The target is an ASCH domain-containing protein from a Thermoprotei archaeon.

Target sequence: MIAMTGSDLKIIRLGKVLCIKKKYLKLIFSGKKTTTIRRGIIKPKHRRVYLHSGGKIVGELEIKSVKYLTVKDLTERDARKDGFENKEELLDGLKKFYPDLNEDDYITILEFKLVK

Starting minibinder sequence: DQEEEAFFASTLKERISIMLEAAIEMLQNNGIEVDADAVEIADSSASARKILRAYLRLLERAKRKNPELYEELSRNYRTFRRIARRQIAEEEQQ

Modelled complex:
Amino acid sequence: MIAMTGSDLKIIRLGKVLCIKKKYLKLIFSGKKTTTIRRGIIKPKHRRVYLHSGGKIVGELEIKSVKYLTVKDLTERDARKDGFENKEELLDGLKKFYPDLNEDDYITILEFKLVK
Amino acid sequence: DQEEEAFFASTLKERISIMLEAAIEMLQNNGIEVDADAVEIADSSASARKILRAYLRLLERAKRKNPELYEELSRNYRTFRRIARRQIAEEEQQ
């Protein structure tokens, strides 16, 4: 695996299924989490996606917006919409998924609405 | 699972297609490249045998690149394989 920063961006399509960790489902269903953040440039193919967690489809989401930025551009508001109390907690969570994440890495914020 | 029946297609073919798509998303979300053939299979009306083969390639790649992800995908695979084998039998018996 070759990891390159900044110059070798890959566009990753998002198909009809969005996978989210089971521990975040309560926040999604309560409306406290209306985004998910992915490393890289994610291009949704569809407006509607199945919400997949723990090997199961547990709902359906409508993608409302897609925002491309770098890690260092994340704001406190971005963190709250993602279900975290502040930016530090968001960054800690991201580094658990992406241990080698750095400030200049491109990320995608997918904003969604629970439809089912 | 009753919640799954409420939210996704009822056919065996549609279930395994959705599960393949979930596996693709999980690999990509963990920085593991997925070959174009697997994506094409997920985007098309491919046979159940092709869908099963694509899933196995994703499992093999995960096993080599990310053991934690492999364990998660392996938990899903038992259900996937059972459904896929049943759909293959139906498709290949005409």
């Amino acid at each position: 695996m070759i990891a390159m920063t900044g110059s070798d961006l890959k566009i990753i399509r998002l198909g009809k299924v969005l996978c989210i960790k089971k521990k975040y489902l309560k926040l999604i269903f309560s409306g406290k989490k209306t985004t998910t953040i992915r490393r890289g440039i994610i291009k949704p193919k569809h407006r509607r996606v199945y919400l997949h967690s723990g090997g199961k489809i547990v709902g359906e989401l409508e993608i409302k917006s897609v925002k491309y930025l770098t890690v260092k551009d994340l704001t406190e508001r971005d963190a709250r919409k993602d279900g975290f109390e502040n930016k530090e907690e968001l960054l800690d969570g991201l580094k658990k998924f992406y241990p080698d994440l750095n400030e200049d890495d491109y990320i995608t914020i997918l904003e969604f609405k629970l439809v089912k | 699972d009753q919640e799954e029946e409420a939210f996704f297609a009822s056919t065996l073919k549609e279930r395994i297609s959705i599960m393949l798509e979930a596996a693709i998303e999980m690999l990509q979300n963990n920085g593991i490249e997925v070959d174009a053939d697997a994506v094409e299979i997920a985007d098309s009306s491919a046979s159940a045998r092709k869908i099963l083969r694509a899933y196995l390639r994703l499992l093999e790649r995960a096993k080599r690149k990310n053991p934690e992800l492999y364990e998660e995908l392996s938990r899903n695979y038992r259900t996937f394989r059972r459904i896929a084998r049943r759909q293959i039998a139906e498709e290949e018996q005409q």

Every structure and outcome described here was computed, and none was measured.

The first step replaced the binder's valine 39 with alanine, and predicted affinity fell. Val39, in the third helix, had rested against the target's Arg13, which alanine no longer reached. The binder's Glu21 and Asp43 also lost their salt bridges to Arg13, so valine may have helped position that arginine. The starting design remained the running best.

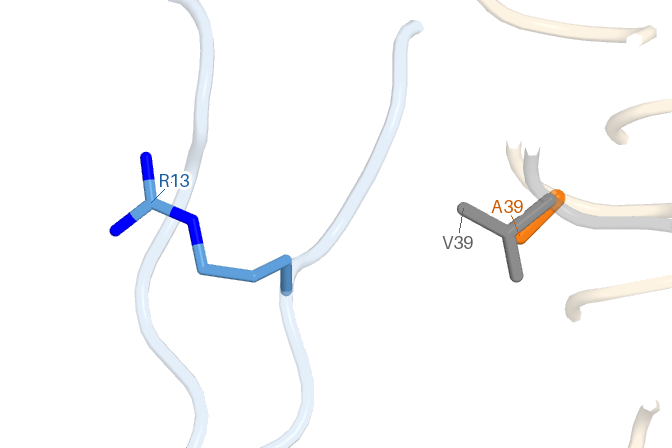
Valine 39 to alanine beside the target's Arg13, with the old side chain in gray, the new one in orange and target residues in blue. Here and below, any dashes link polar atoms that lie close in one sampled model; the text goes by what most predictions agree on, which may be fewer bonds.

Changing alanine 22 to asparagine and glutamate 72 to glutamine was predicted to diminish binding sharply. Ala22, in the second helix, had lain against the target's His52, and Glu72, in the fifth, had paired with the target's Lys21. The variant could not be placed reliably on the target, leaving neither replacement individually accountable. Both were dropped.

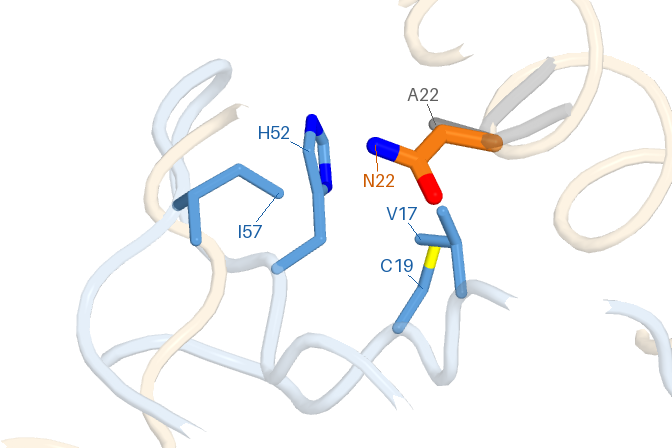
Alanine 22 to asparagine, laid onto the earlier design's pose, near the target's Val17, Cys19, His52 and Ile57.

With phenylalanine 8 to tyrosine and glutamate 21 to isoleucine, the modelled interface deteriorated greatly. In the first helix, Tyr8 kept phenylalanine's contact with the target's Ile57 but lost Tyr50. Ile21 still touched the target's Lys16 and Val17, but could not reproduce glutamate's salt bridge to Arg13 or its hydrogen bond to the Gly15 backbone. The pair was discarded.

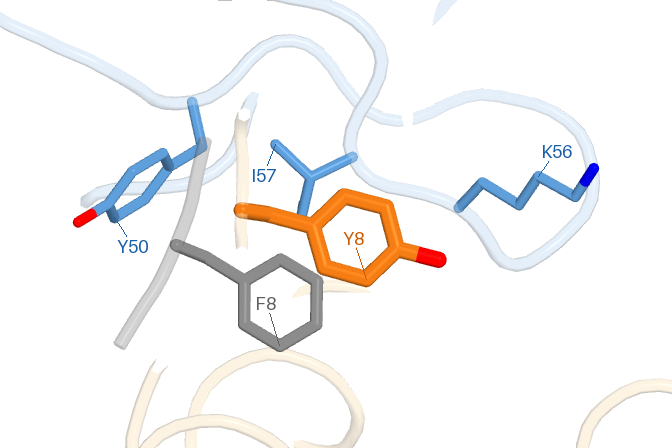
Phenylalanine 8 to tyrosine near the target's Tyr50, Lys56 and Ile57.

Glutamate 21 to valine, made alone, was computed to be strongly unfavorable. No dependable binding arrangement emerged. Like isoleucine, valine is nonpolar and branched near the backbone, which probably suits neither the second helix nor the polar target surface opposite. Glu21 stayed.

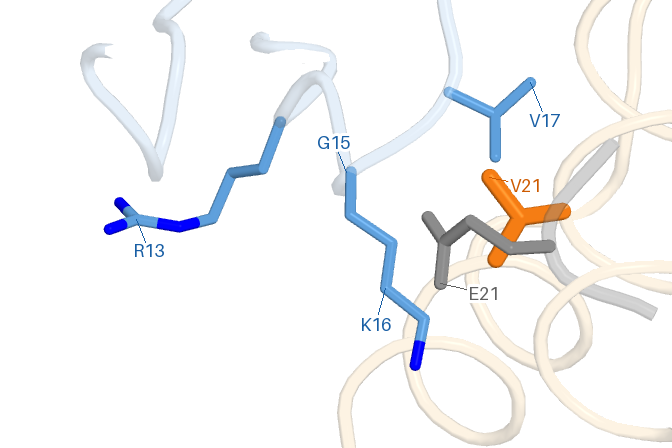
Glutamate 21 to valine near the target's Arg13, Gly15, Lys16 and Val17.

The next step changed methionine 26 to arginine and aspartate 43 to leucine, and predicted affinity decreased steeply. Arg26 touched the target's Cys19 as methionine had, while Leu43 gave up the salt bridges to the target's Arg13 and Lys45. Adding positive charge and removing negative charge may both be costly against so basic a surface, but their effects were not separated, and neither was kept.

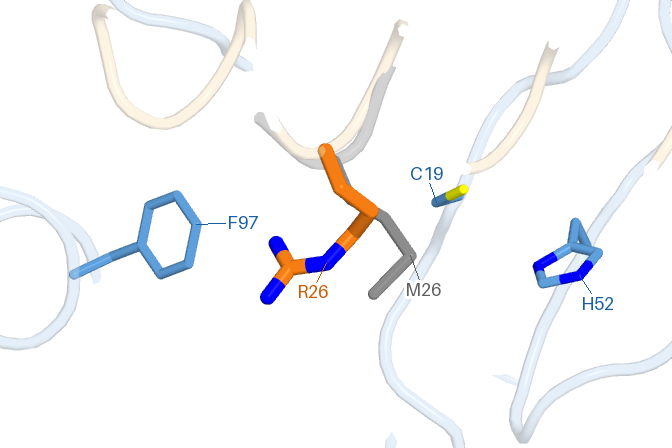
Methionine 26 to arginine near the target's Cys19, His52 and Phe97.

Glutamate 25 to aspartate with asparagine 30 to tyrosine was predicted to boost binding. Both sit in the second helix. The shorter Asp25 lost contact with the target's Leu14 and Leu18, but retained the Arg38 salt bridge and gained a hydrogen bond to the Cys19 backbone. Where Asn30 had had no lasting partner, Tyr30 lay against the target's Phe97 and hydrogen-bonded to its Lys21, a fitting use of an aromatic ring with a polar tip. Either could explain the gain, and together they entered the running best.

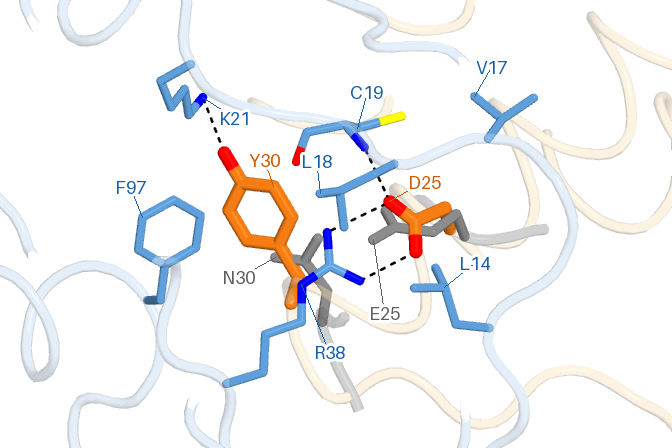
Glutamate 25 to aspartate and asparagine 30 to tyrosine near the target's Cys19, Lys21, Arg38 and Phe97.

When alanine 22 to asparagine was tried alone, predicted affinity fell sharply. Asn22 kept the contact with the target's His52 and even added a hydrogen bond to it, so the contacts alone do not explain the loss. Burying an amide in a largely nonpolar spot may have cost more than that bond returned. Alanine was retained.

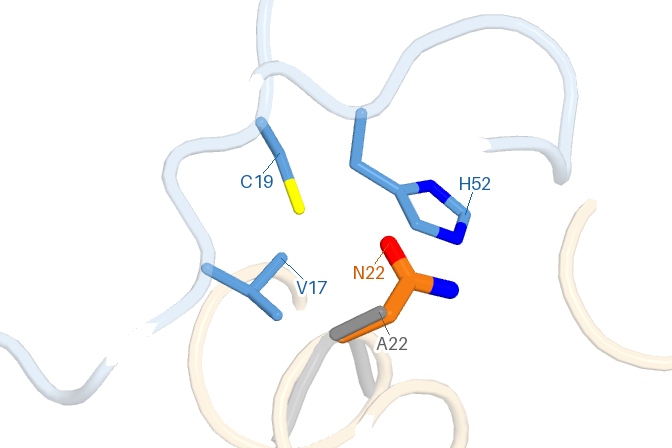
Alanine 22 to asparagine near the target's Val17, Cys19 and His52.

Glutamine 28 to alanine plus glutamate 33 to phenylalanine was computed to be unfavorable. Ala28 lost glutamine's contact with the target's Ile12 and only grazed Tyr98. In the following loop, Phe33 touched the target's Lys10 but could not form glutamate's salt bridge. Contacts with the target's Arg13 also lapsed, and the variant was set aside.

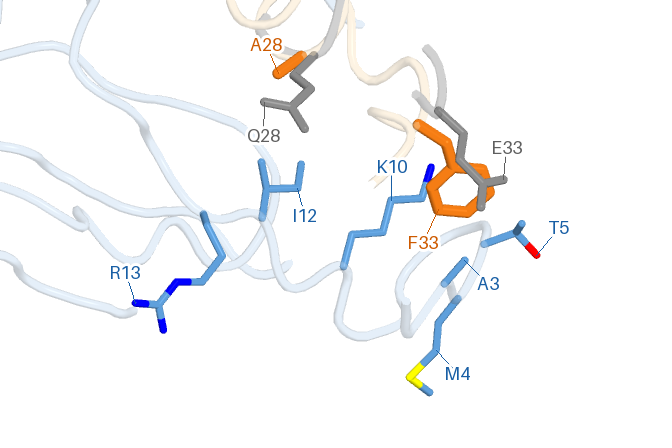
Glutamine 28 to alanine and glutamate 33 to phenylalanine near the target's Lys10, Ile12 and Arg13.

On changing asparagine 29 to glutamine, the modelled interface improved. The longer amide traded a hydrogen bond to the target's Arg38 for one to the Cys19 backbone. It still lay against Arg38 and Phe97, and its own backbone still bonded to the target's Tyr98. The binder's Gln28 also gained a hydrogen bond to the Arg13 backbone. The extra reach apparently gave a better fit to the target's main chain, and this design became the running best.

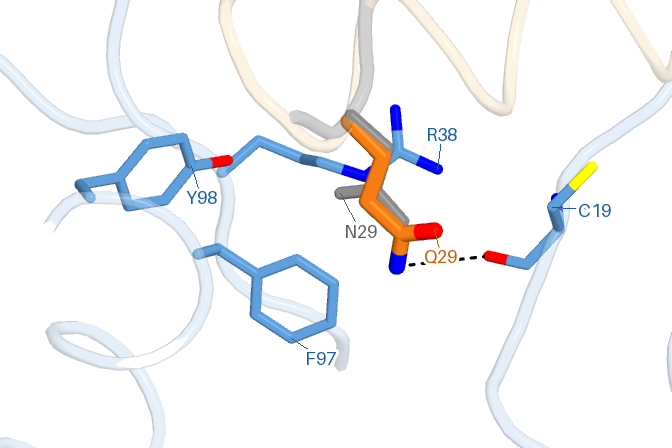
Asparagine 29 to glutamine near the target's Cys19, Arg38, Phe97 and Tyr98.

Glutamate 21 to serine with alanine 22 to isoleucine left predicted affinity about level. Ser21 lost the salt bridge to the target's Arg13 but still touched Lys16 and Val17, while Ile22 reached beyond His52 to the target's Val17 and Ile57. A charge at binder position 21 was thus dispensable in this combination. The running best was unchanged.

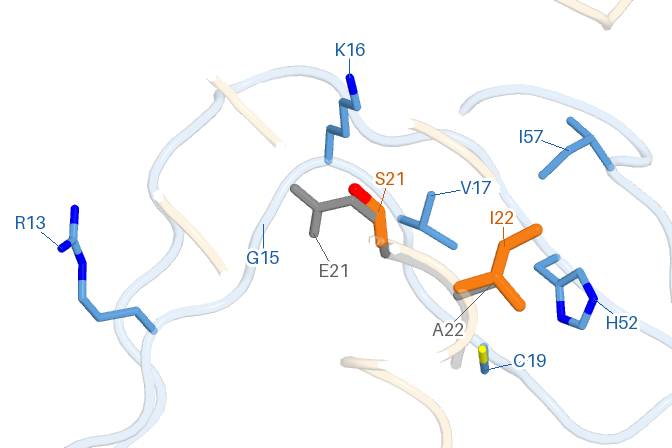
Glutamate 21 to serine and alanine 22 to isoleucine near the target's Arg13, Lys16, Val17, His52 and Ile57.

Glutamate 3 to alanine and aspartate 43 to glutamate were together computed to be neutral. Ala3, near the binder's N terminus, picked up a contact with the target's Phe29. Glu43 held the salt bridge to the target's Lys45 but not to Arg13. Neither replacement was adopted.

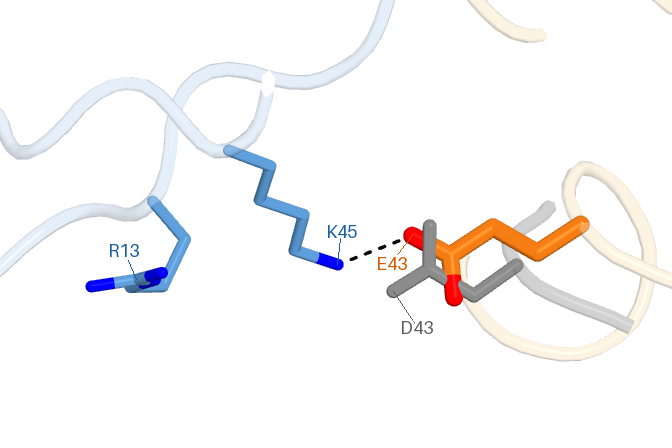
Aspartate 43 to glutamate near the target's Arg13 and Lys45.

Alanine 22 to isoleucine by itself made no clear difference to the modelled interface. It again added the target's Val17 and Ile57 to the His52 contact, but the binder's Ile18 lost Ile57 and Ser17 lost its hydrogen bond to Lys16. The site evidently had room for a larger nonpolar group, with gains and losses perhaps cancelling. Ala22 remained.

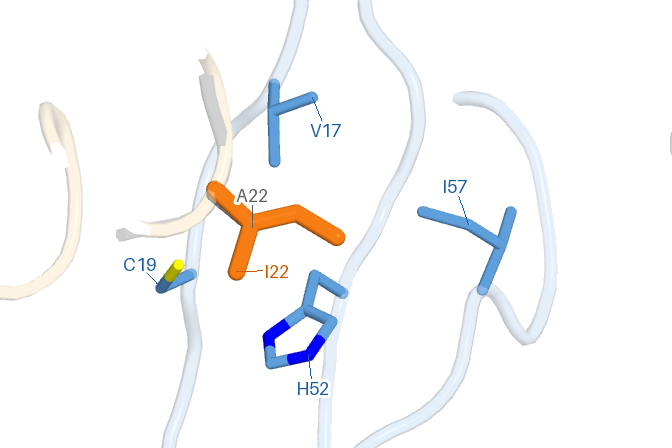
Alanine 22 to isoleucine near the target's Val17, Cys19, His52 and Ile57.

Glutamine 29 to lysine was predicted to diminish binding greatly. Lysine preserved glutamine's contacts with the target's Cys19, Arg38, Phe97 and Tyr98, although the neighboring Gln28 lost its bond to the Arg13 backbone. So small a change hardly explains the result, and a positive charge beside the target's Arg38 is the likelier cause. Gln29 was kept.

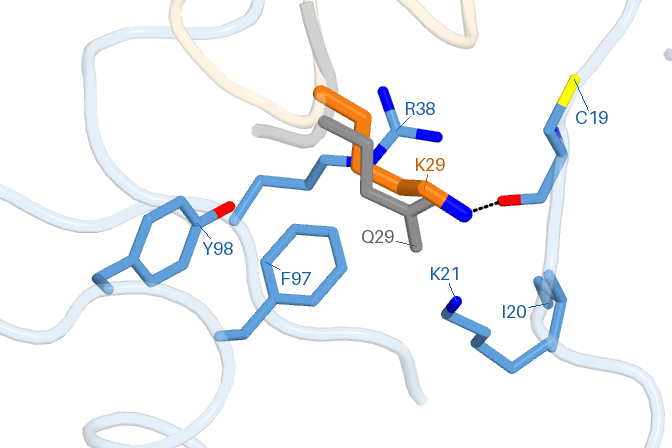
Glutamine 29 to lysine near the target's Cys19, Lys21, Arg38, Phe97 and Tyr98.

After phenylalanine 8 to alanine and aspartate 43 to serine, predicted affinity held roughly steady. Phe8 no longer had a lasting target contact in the running best, and alanine made none. Ser43 gave up the salt bridges to the target's Arg13 and Lys45, suggesting that this design did not depend on them. The pair was not carried forward.

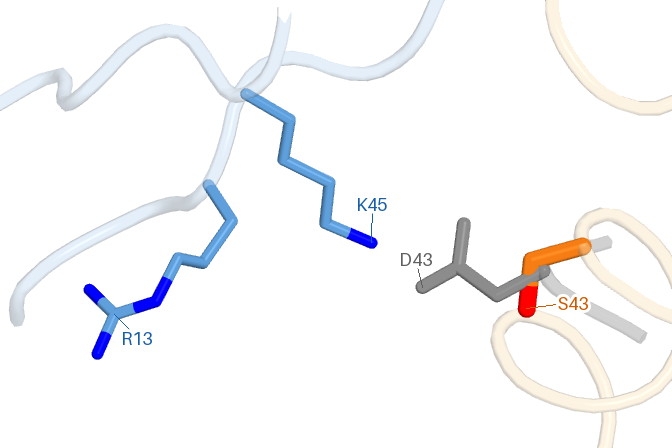
Aspartate 43 to serine near the target's Arg13 and Lys45.

A step combining alanine 22 to glutamate with alanine 42 to phenylalanine made the modelled interface deteriorate markedly. Glu22 touched the target's Val17, His52 and Ile57, as isoleucine had, but brought a charge among them. In the third helix, Phe42 pressed against the target's Arg13 and Gly15, where alanine had only brushed Arg13. A buried carboxylate would fit the earlier asparagine result, though the ring may also have crowded the target. Both were rejected.

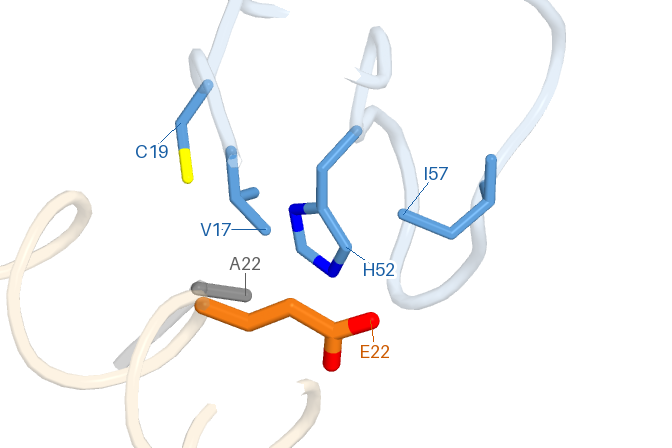
Alanine 22 to glutamate near the target's Val17, Cys19, His52 and Ile57.

Glutamate 3 to alanine with alanine 22 to isoleucine was predicted to leave binding much as it was. Ala3 found no steady partner this time, and Ile22 again spanned the target's Val17, His52 and Ile57 without evident benefit. The running best stood.

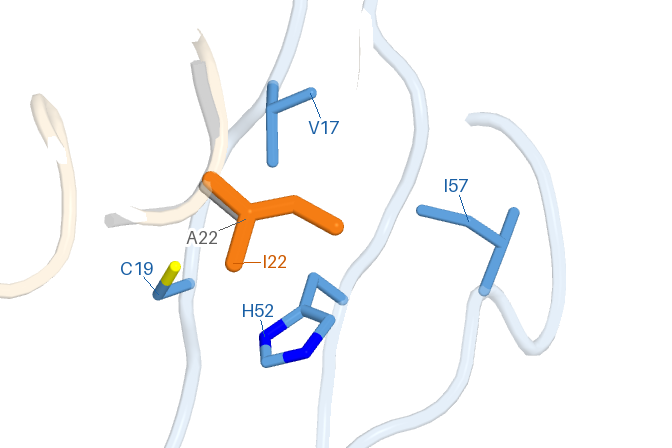
Alanine 22 to isoleucine beside the target's Val17, Cys19, His52 and Ile57.

Aspartate 43 to glutamate with glutamate 60 to arginine barely moved predicted affinity. Glu43 paired with the target's Lys45 and released Arg13. Position 60, in the fourth helix, had no steady target contact with either side chain, which may explain why a charge reversal was tolerated there. Neither was retained.

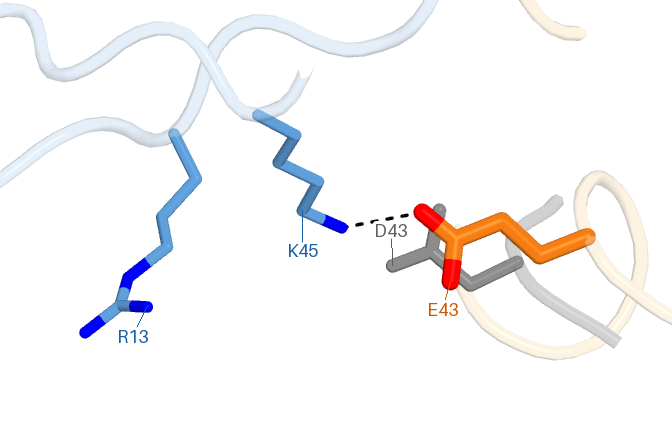
Aspartate 43 to glutamate beside the target's Arg13 and Lys45.

Valine 39 to alanine together with aspartate 43 to glutamate was computed to be about neutral. Both positions lost contact with the target's Arg13, while Glu43 lay against Lys45 and kept that salt bridge. Ala39 had been unfavorable in the starting design, so the revised second helix or Glu43 may have reduced the need for valine. The running best did not change.

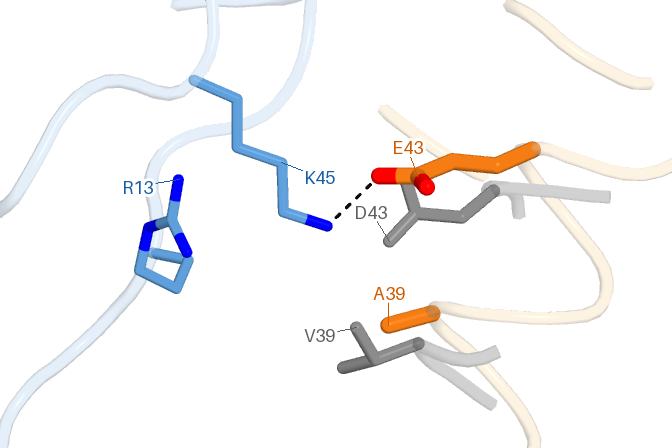
Valine 39 to alanine and aspartate 43 to glutamate near the target's Arg13 and Lys45.

Alanine 6 to serine left the modelled interface essentially unchanged. Neither residue at this first-helix position made a lasting contact with the target, and the replacement was not kept.

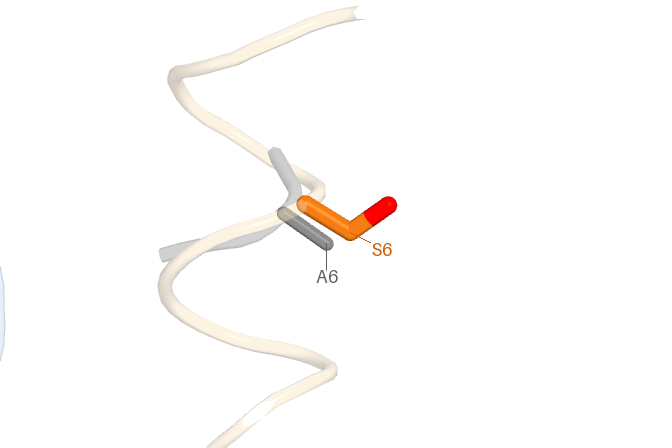
Alanine 6 to serine, with no target residue close enough to be drawn.

The best design overall carried glutamate 25 to aspartate, asparagine 29 to glutamine and asparagine 30 to tyrosine. Its interface was confidently modelled, and its predicted affinity was far above that of the start.

Final sequence: DQEEEAFFASTLKERISIMLEAAIDMLQQYGIEVDADAVEIADSSASARKILRAYLRLLERAKRKNPELYEELSRNYRTFRRIARRQIAEEEQQ

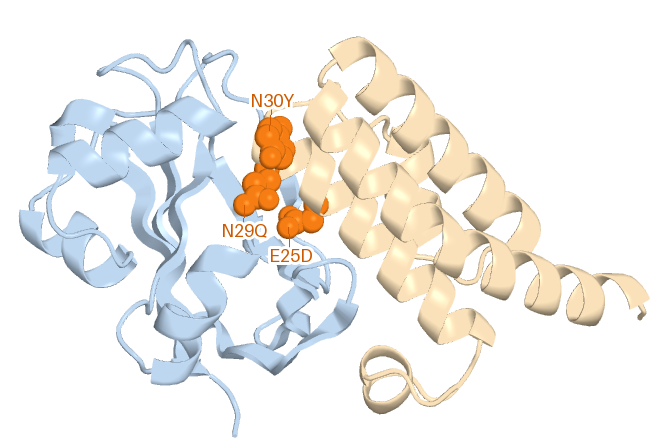
The final complex, with the target in pale blue, the binder in pale orange and the side chains that differ from the start as orange spheres.

The predictions favor a binder whose second helix carries the interface. Its core is a short acid at 25, paired with the target's Arg38, and a neutral glutamine at 29, both bonding to the target's Cys19 backbone. A tyrosine at 30 meets the target's Phe97 and Lys21, although its benefit was only seen together with Asp25. Position 22 suits a nonpolar side chain against the target's His52, either alanine or isoleucine, and position 21 suits glutamate, with serine tolerated alongside Ile22.

Around this core, the favored design keeps Ile18 against the target's Tyr50 and Ile57, Met26 against Cys19, Gln28 against Ile12, and Glu33 and Glu72 opposite the target's Lys10 and Lys21. Binder positions 39 and 43 looked more forgiving once the second helix had been revised. The predictions argue most clearly against valine at 21, asparagine at 22 and lysine at 29. From paired replacements, they also cast doubt on isoleucine at 21, glutamate at 22 and arginine at 26.